The target was a cyanobacterial FHA domain-containing protein.

Target sequence: MKKSAGNVISDNVLSLPWDALFNNVENDFDVANTVADSILKAKDRCQITPFYVQAVIANSSVFLVSNTGSSETLHLTHAGTCWLLGKSGTCALPVADSTVDPCHAVIRCTPESGFFIADVGSQAGTRLNRRRLVPQKRQALRDGDMIELGELVLEFFVDNFDRVKDPLDACEITYTGYEITYTGMETYPGS

Starting minibinder sequence: SLEEVVKYLFKKFGIDDSSLFKKILSILSSDDDDSFEKFALLVQNAPDEHFDVVLSAMSILKKRR

Co-folded model of the target and the binder:
């Protein structure tokens, strides 16, 4: 029937929670289709660990996608600017690892500073590119960075689907490239 | 005292918001099992200007455990 097999890239790739994606992009099918391919392929960008957090910027909104939980689906956060990482269910990004605190670290995005990470006084500490973070101090977080939450190693990715080429223009709404996605009567590309 | 620690944090980060001060002090004082949940909601919804003081207050709670 219309089962999950059609949306799974490989046997060990988590499925995409489409309802969460649509909610994060205000039910814009063109935007959802544009970003979905990148979300489903994000695992293939990993160099040193199978785990990742992907920041998605689309429609002037930001949300995170991760495979660090214990679910069979990818975890998408709500669109926002601040996300706690940890074992607690109150964290925007649940992390299923015994060395990770209930609330371990926080990722935040602002227009002025971009992405940064801070350790929230964790027991095992947080490392960014193998450098131990001073607790509660903001550290810039960039595409391709390696994050260690205790013993869990993950990679951080940024995918900006807004059309602005210059970071100083990032506050403008842009359409990032799928002209053929979701036009007319058809739900998927094809004219 | 706990109040003095929170006053120090607000001075350190230049925060002058009595509503936020009272909320943080209330969460830290309560010793409820849901204090981390309350801070998680607070930090994840905080405007950037409040982020550092809320984050530092959360680490105080973690040290008391």
């Amino acid at each position: 029937m219309k089962k999950s097999a059609g949306n799974v890239i490989s046997d060990n790739v988590l499925s995409l929670p489409w309802d969460a994606l649509f909610n994060n992009v205000e039910n814009d099918f063109d935007v959802a289709n544009t970003v979905a391919d990148s979300i489903l392929k994000a695992k293939d960008r990993c160099q040193i660990t199978p785990f990742y957090v992907q920041a998605v910027i689309a429609n002037s909104s930001v949300f995170l996608v991760s495979n660090t939980g214990s679910s069979e689906t990818l975890h998408l956060t709500h669109a926002g600017t601040c996300w706690l990482l940890g074992k607690s269910g109150t964290c925007a990004l649940p992390v299923a690892d015994s060395t990770v605190d209930p609330c371990h670290a926080v990722i935040r995005c602002t227009p002025e500073s971009g992405f940064f990470i801070a350790d929230v006084g964790s027991q095992a500490g947080t490392r960014l590119n193998r450098r131990r973070l001073v607790p509660q101090k903001r550290q810039a977080l960039r595409d391709g960075d390696m994050i260690e939450l205790g013993e869990l190693v993950l990679e951080f990715f940024v995918d900006n689907f807004d059309r602005v080429k210059d970071p100083l223009d990032a506050c403008e709404i842009t359409y990032t490239g799928y002209e053929i996605t979701y036009t007319g009567m058809e739900t998927y590309p094809g004219s | 005292s706990l109040e003095e620690v929170v006053k120090y944090l607000f001075k350190k980060f230049g925060i002058d918001d009595s509503s936020l001060f009272k909320k943080i002090l209330s969460i830290l004082s309560s010793d409820d099992d849901d204090s981390f949940e309350k801070f998680a909601l607070l930090v994840q919804n905080a405007p950037d200007e409040h982020f550092d003081v809320v984050l530092s207050a959360m680490s105080i709670l973690k040290k008391r455990r």

None of these binders was made or tested, and all structures and effects on binding are computed predictions.

## Round 1: E37D and L55V

E37D and L55V were assessed together, and the binder was predicted to outperform the starting design, the initial parent sequence. In the binder's third helix, Glu37 had rested against target Thr90. The shorter Asp37 kept that contact and added hydrogen bonds to target Ser88 and Thr90, whose hydroxyl groups are natural partners for a carboxylate. In the fourth helix, Val55 packed against target Val120 and Gln136, as leucine had. The new hydrogen bonds offered a plausible explanation, but neither mutation was tested alone. Both were carried forward.

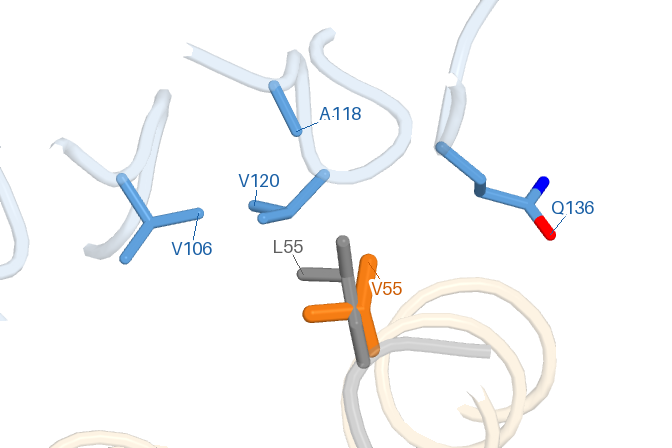
L55V beside target Val106, Ala118, Val120 and Gln136, with the old side chain in gray, the new one in orange and target residues in blue. These views use one predicted model apiece and draw its polar contacts as dashes; the description keeps to bonds found in a majority of the models.

## Round 2: L41R

Next to the parent sequence, the L41R variant was predicted to bind about equally well. Leu41, in the third helix, had no steady contact with the target, and arginine only grazed target Thr90. The added charge found no salt-bridge partner on the target, which probably explained the lack of effect. Leucine stayed.

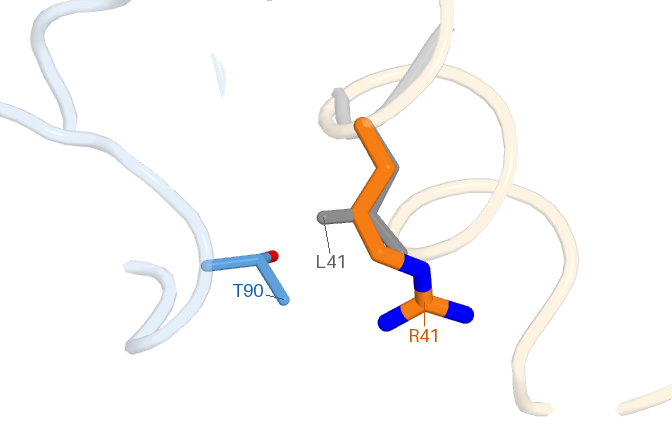
L41R near target Thr90.

## Round 3: A46T

The A46T variant was expected to bind about as well as the parent sequence. Binder residue 46 lay in the loop between the third and fourth helices, where alanine and threonine alike hydrogen-bonded to target Arg108 through their backbone. Such a bond needs no particular side chain, provided the loop stays in place. The mutation was not kept.

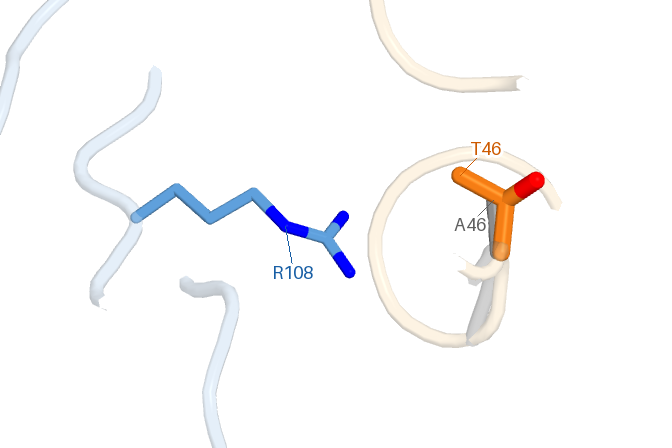
A46T beside target Arg108.

## Round 4: S59Q

S59Q merited a look because it impaired predicted binding. In the fourth helix, Ser59 had hydrogen-bonded to target Gln136 and to the backbone of target Val120. Glutamine still lay against Gln136 but made neither bond. Binder Ala40 and Leu41 gained contact with target Thr90, and binder Lys62 bonded to the Val120 backbone, apparently without making up the loss. The longer polar side chain seemed to offer little in exchange for serine's bonds, and it was discarded.

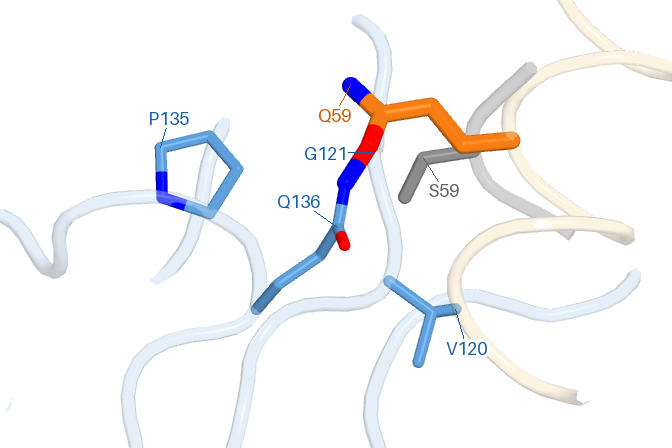
S59Q among target Val120, Gly121, Pro135 and Gln136.

## Round 5: D33P

In the prediction, the binder bearing D33P engaged the target about as tightly as the parent sequence did. Position 33 sat in a binder loop, and neither residue made steady contact with the target. Proline removes a charge and restricts the backbone, but this loop appeared to tolerate both changes. Aspartate was retained.

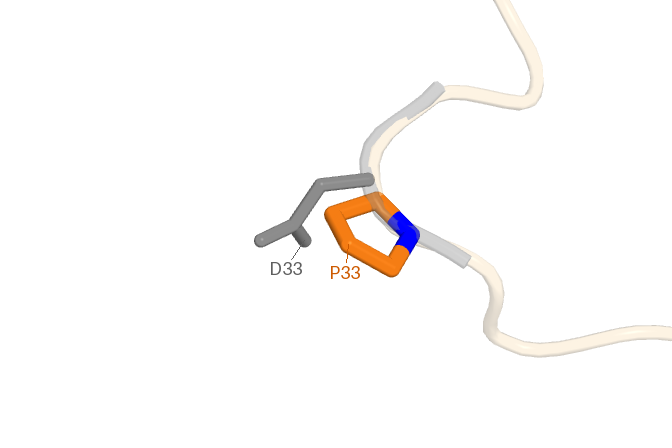
D33P, with no target residue close enough to be drawn.

## Round 6: A40L

When A40L was assessed, the binder was predicted to fall far short of the parent sequence. Ala40, in the third helix, had lightly touched target Leu84, Thr90 and Cys103, and leucine merely brushed Leu84 and Thr90. Although binder Lys62 gained packing against target Asp101, nearby contacts suffered. Binder Asp37 lost its hydrogen bond to target Ser88, while binder Gln44 lost its packing on target Trp83 and its bond to the Leu84 backbone. The larger side chain probably pushed the helix out of position, so alanine stayed.

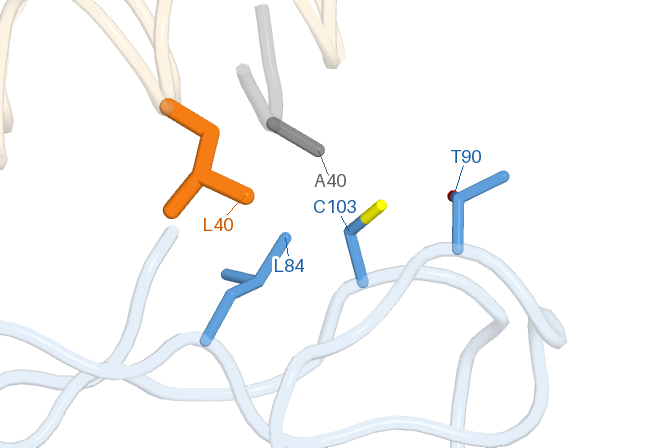
A40L facing target Leu84, Thr90 and Cys103.

## Round 7: D48E

Compared with the parent sequence, the D48E variant was predicted to bind worse. Asp48, early in the fourth helix, had formed salt bridges with target Arg108 and Arg138 and packed against target Thr110. Glutamate preserved the salt bridges but lost the Thr110 contact, while binder Ala40 and Leu41 gained contact with target Thr90. Since the charge was unchanged, the extra methylene group probably made for a poorer fit. The mutation was dropped.

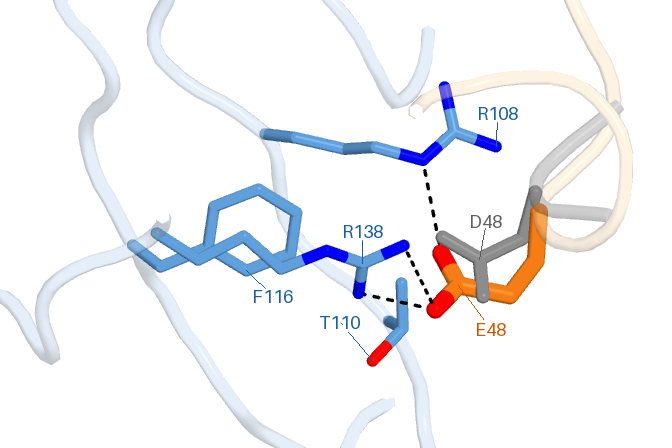
D48E among target Arg108, Thr110, Phe116 and Arg138.

## Round 8: F51R

The F51R variant was expected to bind far less avidly than the parent sequence. From the fourth helix, Phe51 had nestled among target Cys82, Val106, Arg108, Phe116, Ala118 and Arg138. No reliable bound structure emerged for the variant, so its contacts could not be described. A positive charge would presumably be unwelcome in a nonpolar pocket flanked by arginines, whereas an aromatic ring can pack against both kinds of residue. Phenylalanine was kept.

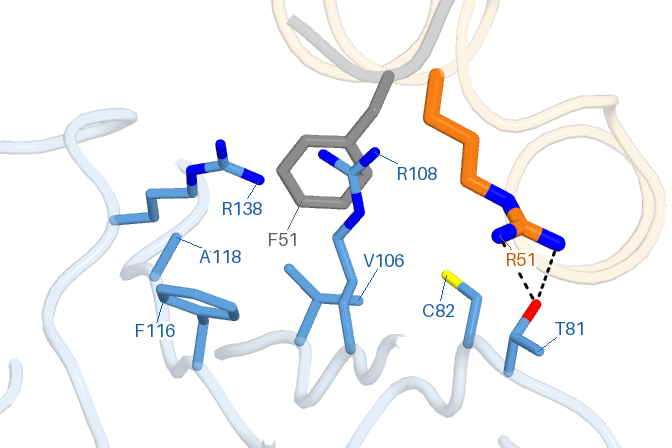
F51R at the site formed by target Cys82, Val106, Arg108, Phe116, Ala118 and Arg138.

## Round 9: S59I

S59I merited a look because it improved predicted binding. Isoleucine gave up serine's hydrogen bonds to target Val120 and Gln136, and instead packed against both residues and target Pro135. Meanwhile, binder Asp52 gained a hydrogen bond to Gln136, and binder Lys62 gained one to the Val120 backbone. Glutamine had also lost serine's bonds, so the difference probably lay in how well a branched hydrocarbon covered the valine and proline. S59I joined the parent sequence.

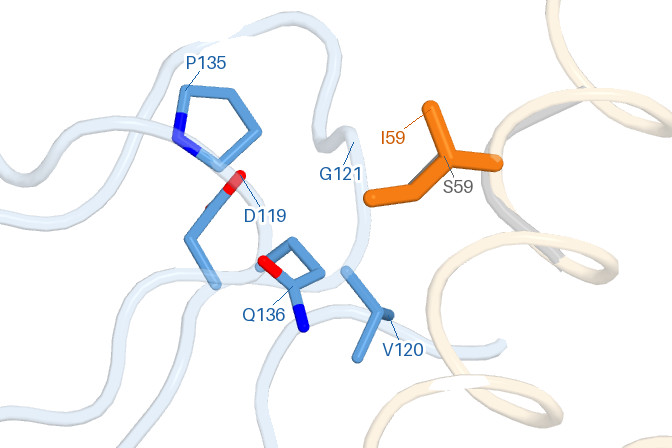
S59I among target Val120, Gly121, Pro135 and Gln136.

## Round 10: Q44L and K62F

The binder bearing Q44L and K62F was predicted to engage the target far less tightly than the parent sequence did. Gln44, in the third helix, had hydrogen-bonded to the target backbone at Leu84, Thr90 and Ala92. Leucine packed against target Cys82, Trp83 and Leu84 but could not supply those bonds.

In the fourth helix, Lys62 had formed a salt bridge with target Asp101 and hydrogen bonds to the backbone of Cys103 and Val120. Phenylalanine only packed against the latter pair. Binder Val43 and Phe51 also lost contact with target Leu84 and Cys82, respectively. Nonpolar packing seemed a poor substitute for these polar links, though the damage could not be assigned to either mutation. Neither was kept.

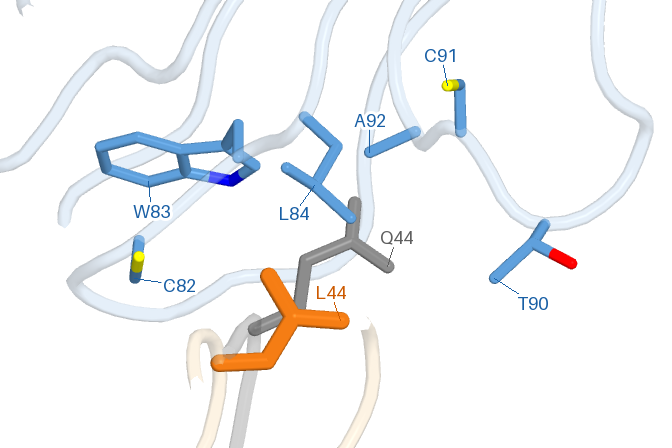
Q44L beside target Cys82, Trp83, Leu84, Thr90 and Ala92.

## Round 11: F36L

On assessment of F36L, the binder was predicted to outperform the parent sequence. Phe36, in the third helix, had only skimmed target Cys103, whereas leucine packed against it. A smaller, more flexible nonpolar side chain may have settled more easily against the cysteine. The gain came even though binder Lys62 lost its packing on target Val120 and Gly121. F36L was carried forward.

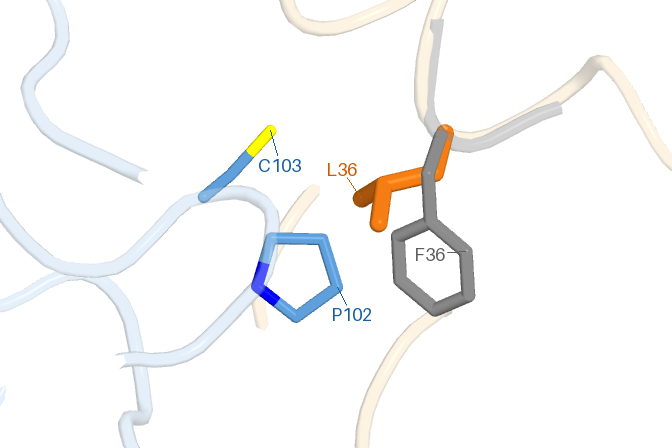
F36L beside target Pro102 and Cys103.

## Round 12: F13Y and V55P

Next to the parent sequence, the variant with F13Y and V55P was predicted to bind far worse. In the first helix, phenylalanine and tyrosine both made only glancing contact with target Gln136. Val55 had packed against target Val120 and Gln136, but proline scarcely reached them. Binder Asp52 and Ser56 made new hydrogen bonds to Gln136, while binder Asp48 lost its hold on target Thr110 and Arg138. Proline lacks the amide hydrogen that a helix needs, so distortion of the fourth helix was the likelier cause, although V55P was not tested alone. Both mutations were discarded.

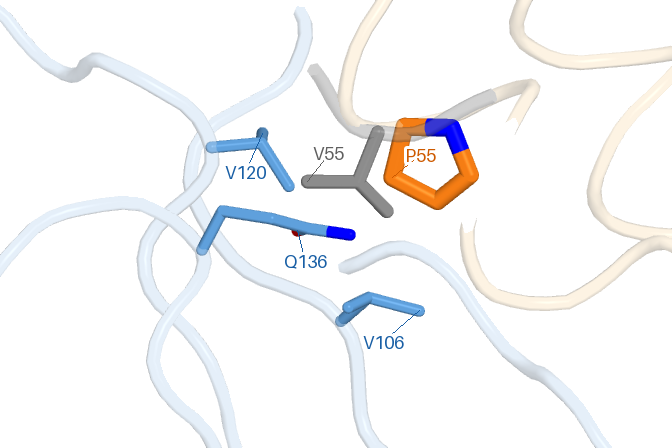
V55P near target Val106, Val120 and Gln136.

## Round 13: D48N

The D48N variant was expected to bind about as well as the parent sequence. Asparagine gave up aspartate's salt bridges to target Arg108 and Arg138, yet still packed against Thr110 and hydrogen-bonded to Arg138. Glutamate had kept the charge and fared worse, so a short polar side chain seemed to matter more here than a negative charge. Asp48 remained in the parent sequence.

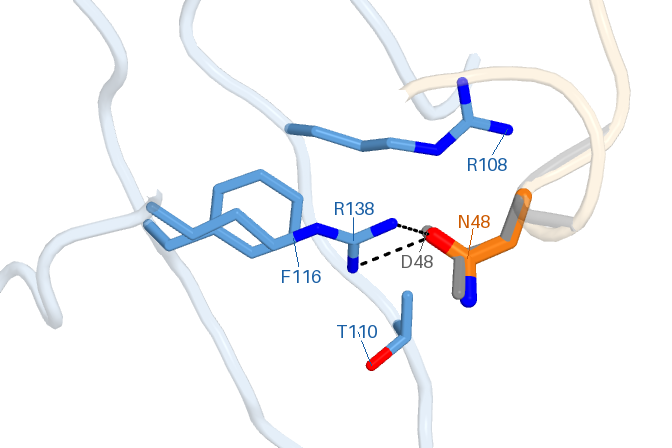
D48N among target Arg108, Thr110, Phe116 and Arg138.

## Round 14: A46K and F51V

The pairing of A46K and F51V merited a look because it severely impaired predicted binding. Binder Lys46 lacked the backbone bond that alanine had made to target Arg108. Binder Val51 reached only target Cys82 and Arg108, leaving the rest of phenylalanine's pocket untouched.

The surrounding contacts also shifted. Binder Asp48 lost its bonds to target Arg138, and it and Asp52 made new ones to Arg108. Binder Gln44 came away from target Trp83, while binder Leu41 met target Thr90. An underfilled pocket would agree with the sensitivity of position 51 in round 8, but lysine could have contributed. Neither mutation was retained.

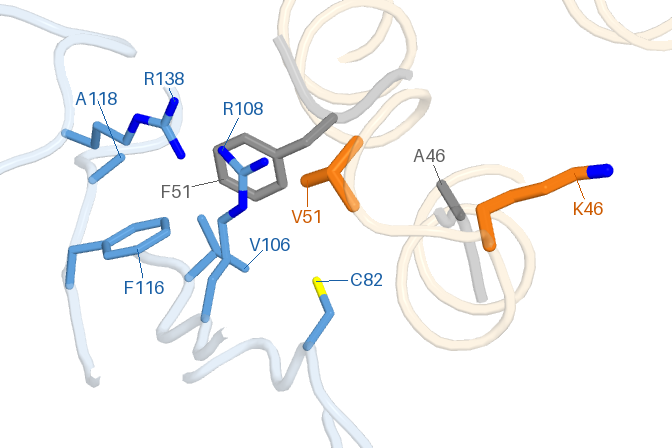
F51V and A46K, with target Cys82, Val106, Arg108, Phe116, Ala118 and Arg138.

## Round 15: A46V

The binder bearing A46V was predicted to engage the target about as tightly as the parent sequence did. Like alanine and threonine, valine kept the loop's backbone bond to target Arg108. Binder Leu41, Asp48 and Asp52 gained contacts with target Thr90, Arg108 and Gln136, respectively, while binder Val43 and Ile59 lost theirs with target Leu84 and Gly121. These shifts apparently balanced out, and alanine stayed.

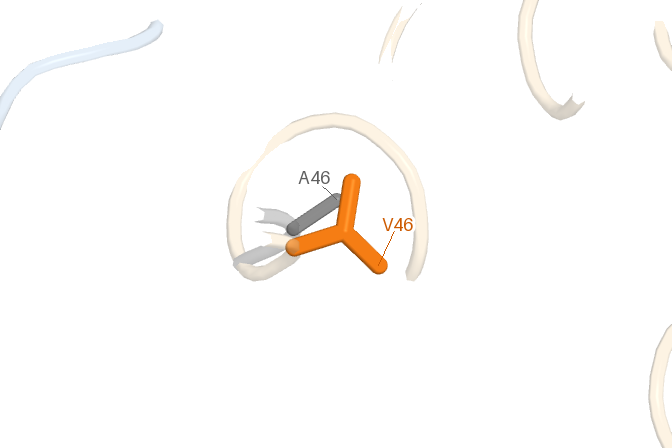
A46V, with no target residue near enough to be drawn.

## Round 16: E49Q and I59E

E49Q and I59E were assessed together, and the binder was predicted to perform far below the parent sequence. Position 49, in the fourth helix, had no steady target contact before or after. Glu59 touched target Gly121 and hydrogen-bonded to Gln136, but lost isoleucine's packing on Val120 and Pro135. Binder Asp52 also lost its bond to Gln136. Placing a charge beside that nonpolar patch was the likelier cause, consistent with glutamine's poor showing there, though the mutations were not separated. Both were dropped.

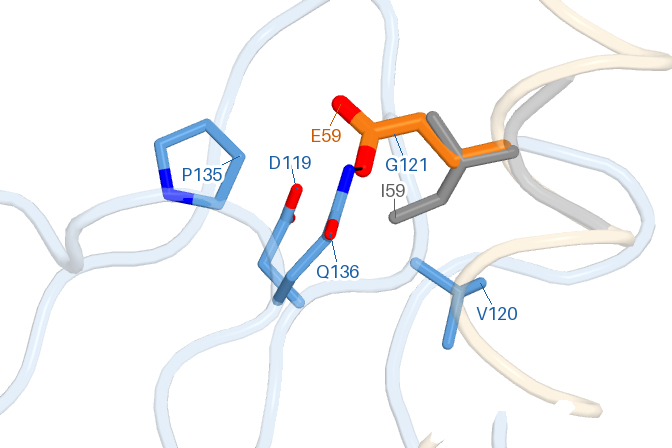
I59E among target Val120, Gly121, Pro135 and Gln136.

## The final design

The best design was the parent sequence established in round 11, carrying F36L, E37D, L55V and S59I. It had a confidently modelled interface and was predicted to bind far better than the starting design.

Final sequence: SLEEVVKYLFKKFGIDDSSLFKKILSILSSDDDDSLDKFALLVQNAPDEHFDVVVSAMIILKKRR

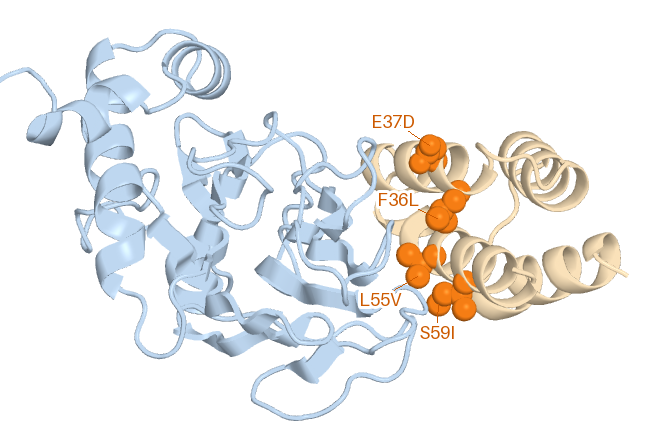
The whole final complex, with the target in pale blue, the binder in pale orange and side chains that differ from the start as orange spheres.

## What the target wanted from a binder

The predictions favored nonpolar side chains matched in size to their sites: the binder's Phe51 in the pocket around target Val106 and Phe116, Ile59 against Val120 and Pro135, and Leu36 against Cys103. Binder Val55 covered target Val120 and Gln136, while binder Val43 and Met58, never varied, packed against target Leu84.

Among polar contacts, they favored a short aspartate or asparagine at binder position 48, beside target Arg138. The best design also used Asp37 to reach target Ser88 and Thr90, Asp52 to reach Gln136 and Arg138, Gln44 to bond to the target backbone, and Lys62 to pair with Asp101. Binder positions 33 and 41 tolerated the changes tried, and position 46 accepted small side chains.

The predictions argued against bulk at binder position 40, glutamate at 48, arginine at 51 and glutamine at 59. With less certainty, because the mutations came in pairs, they also disfavored valine at 51, proline at 55, glutamate at 59, and making positions 44 and 62 both nonpolar.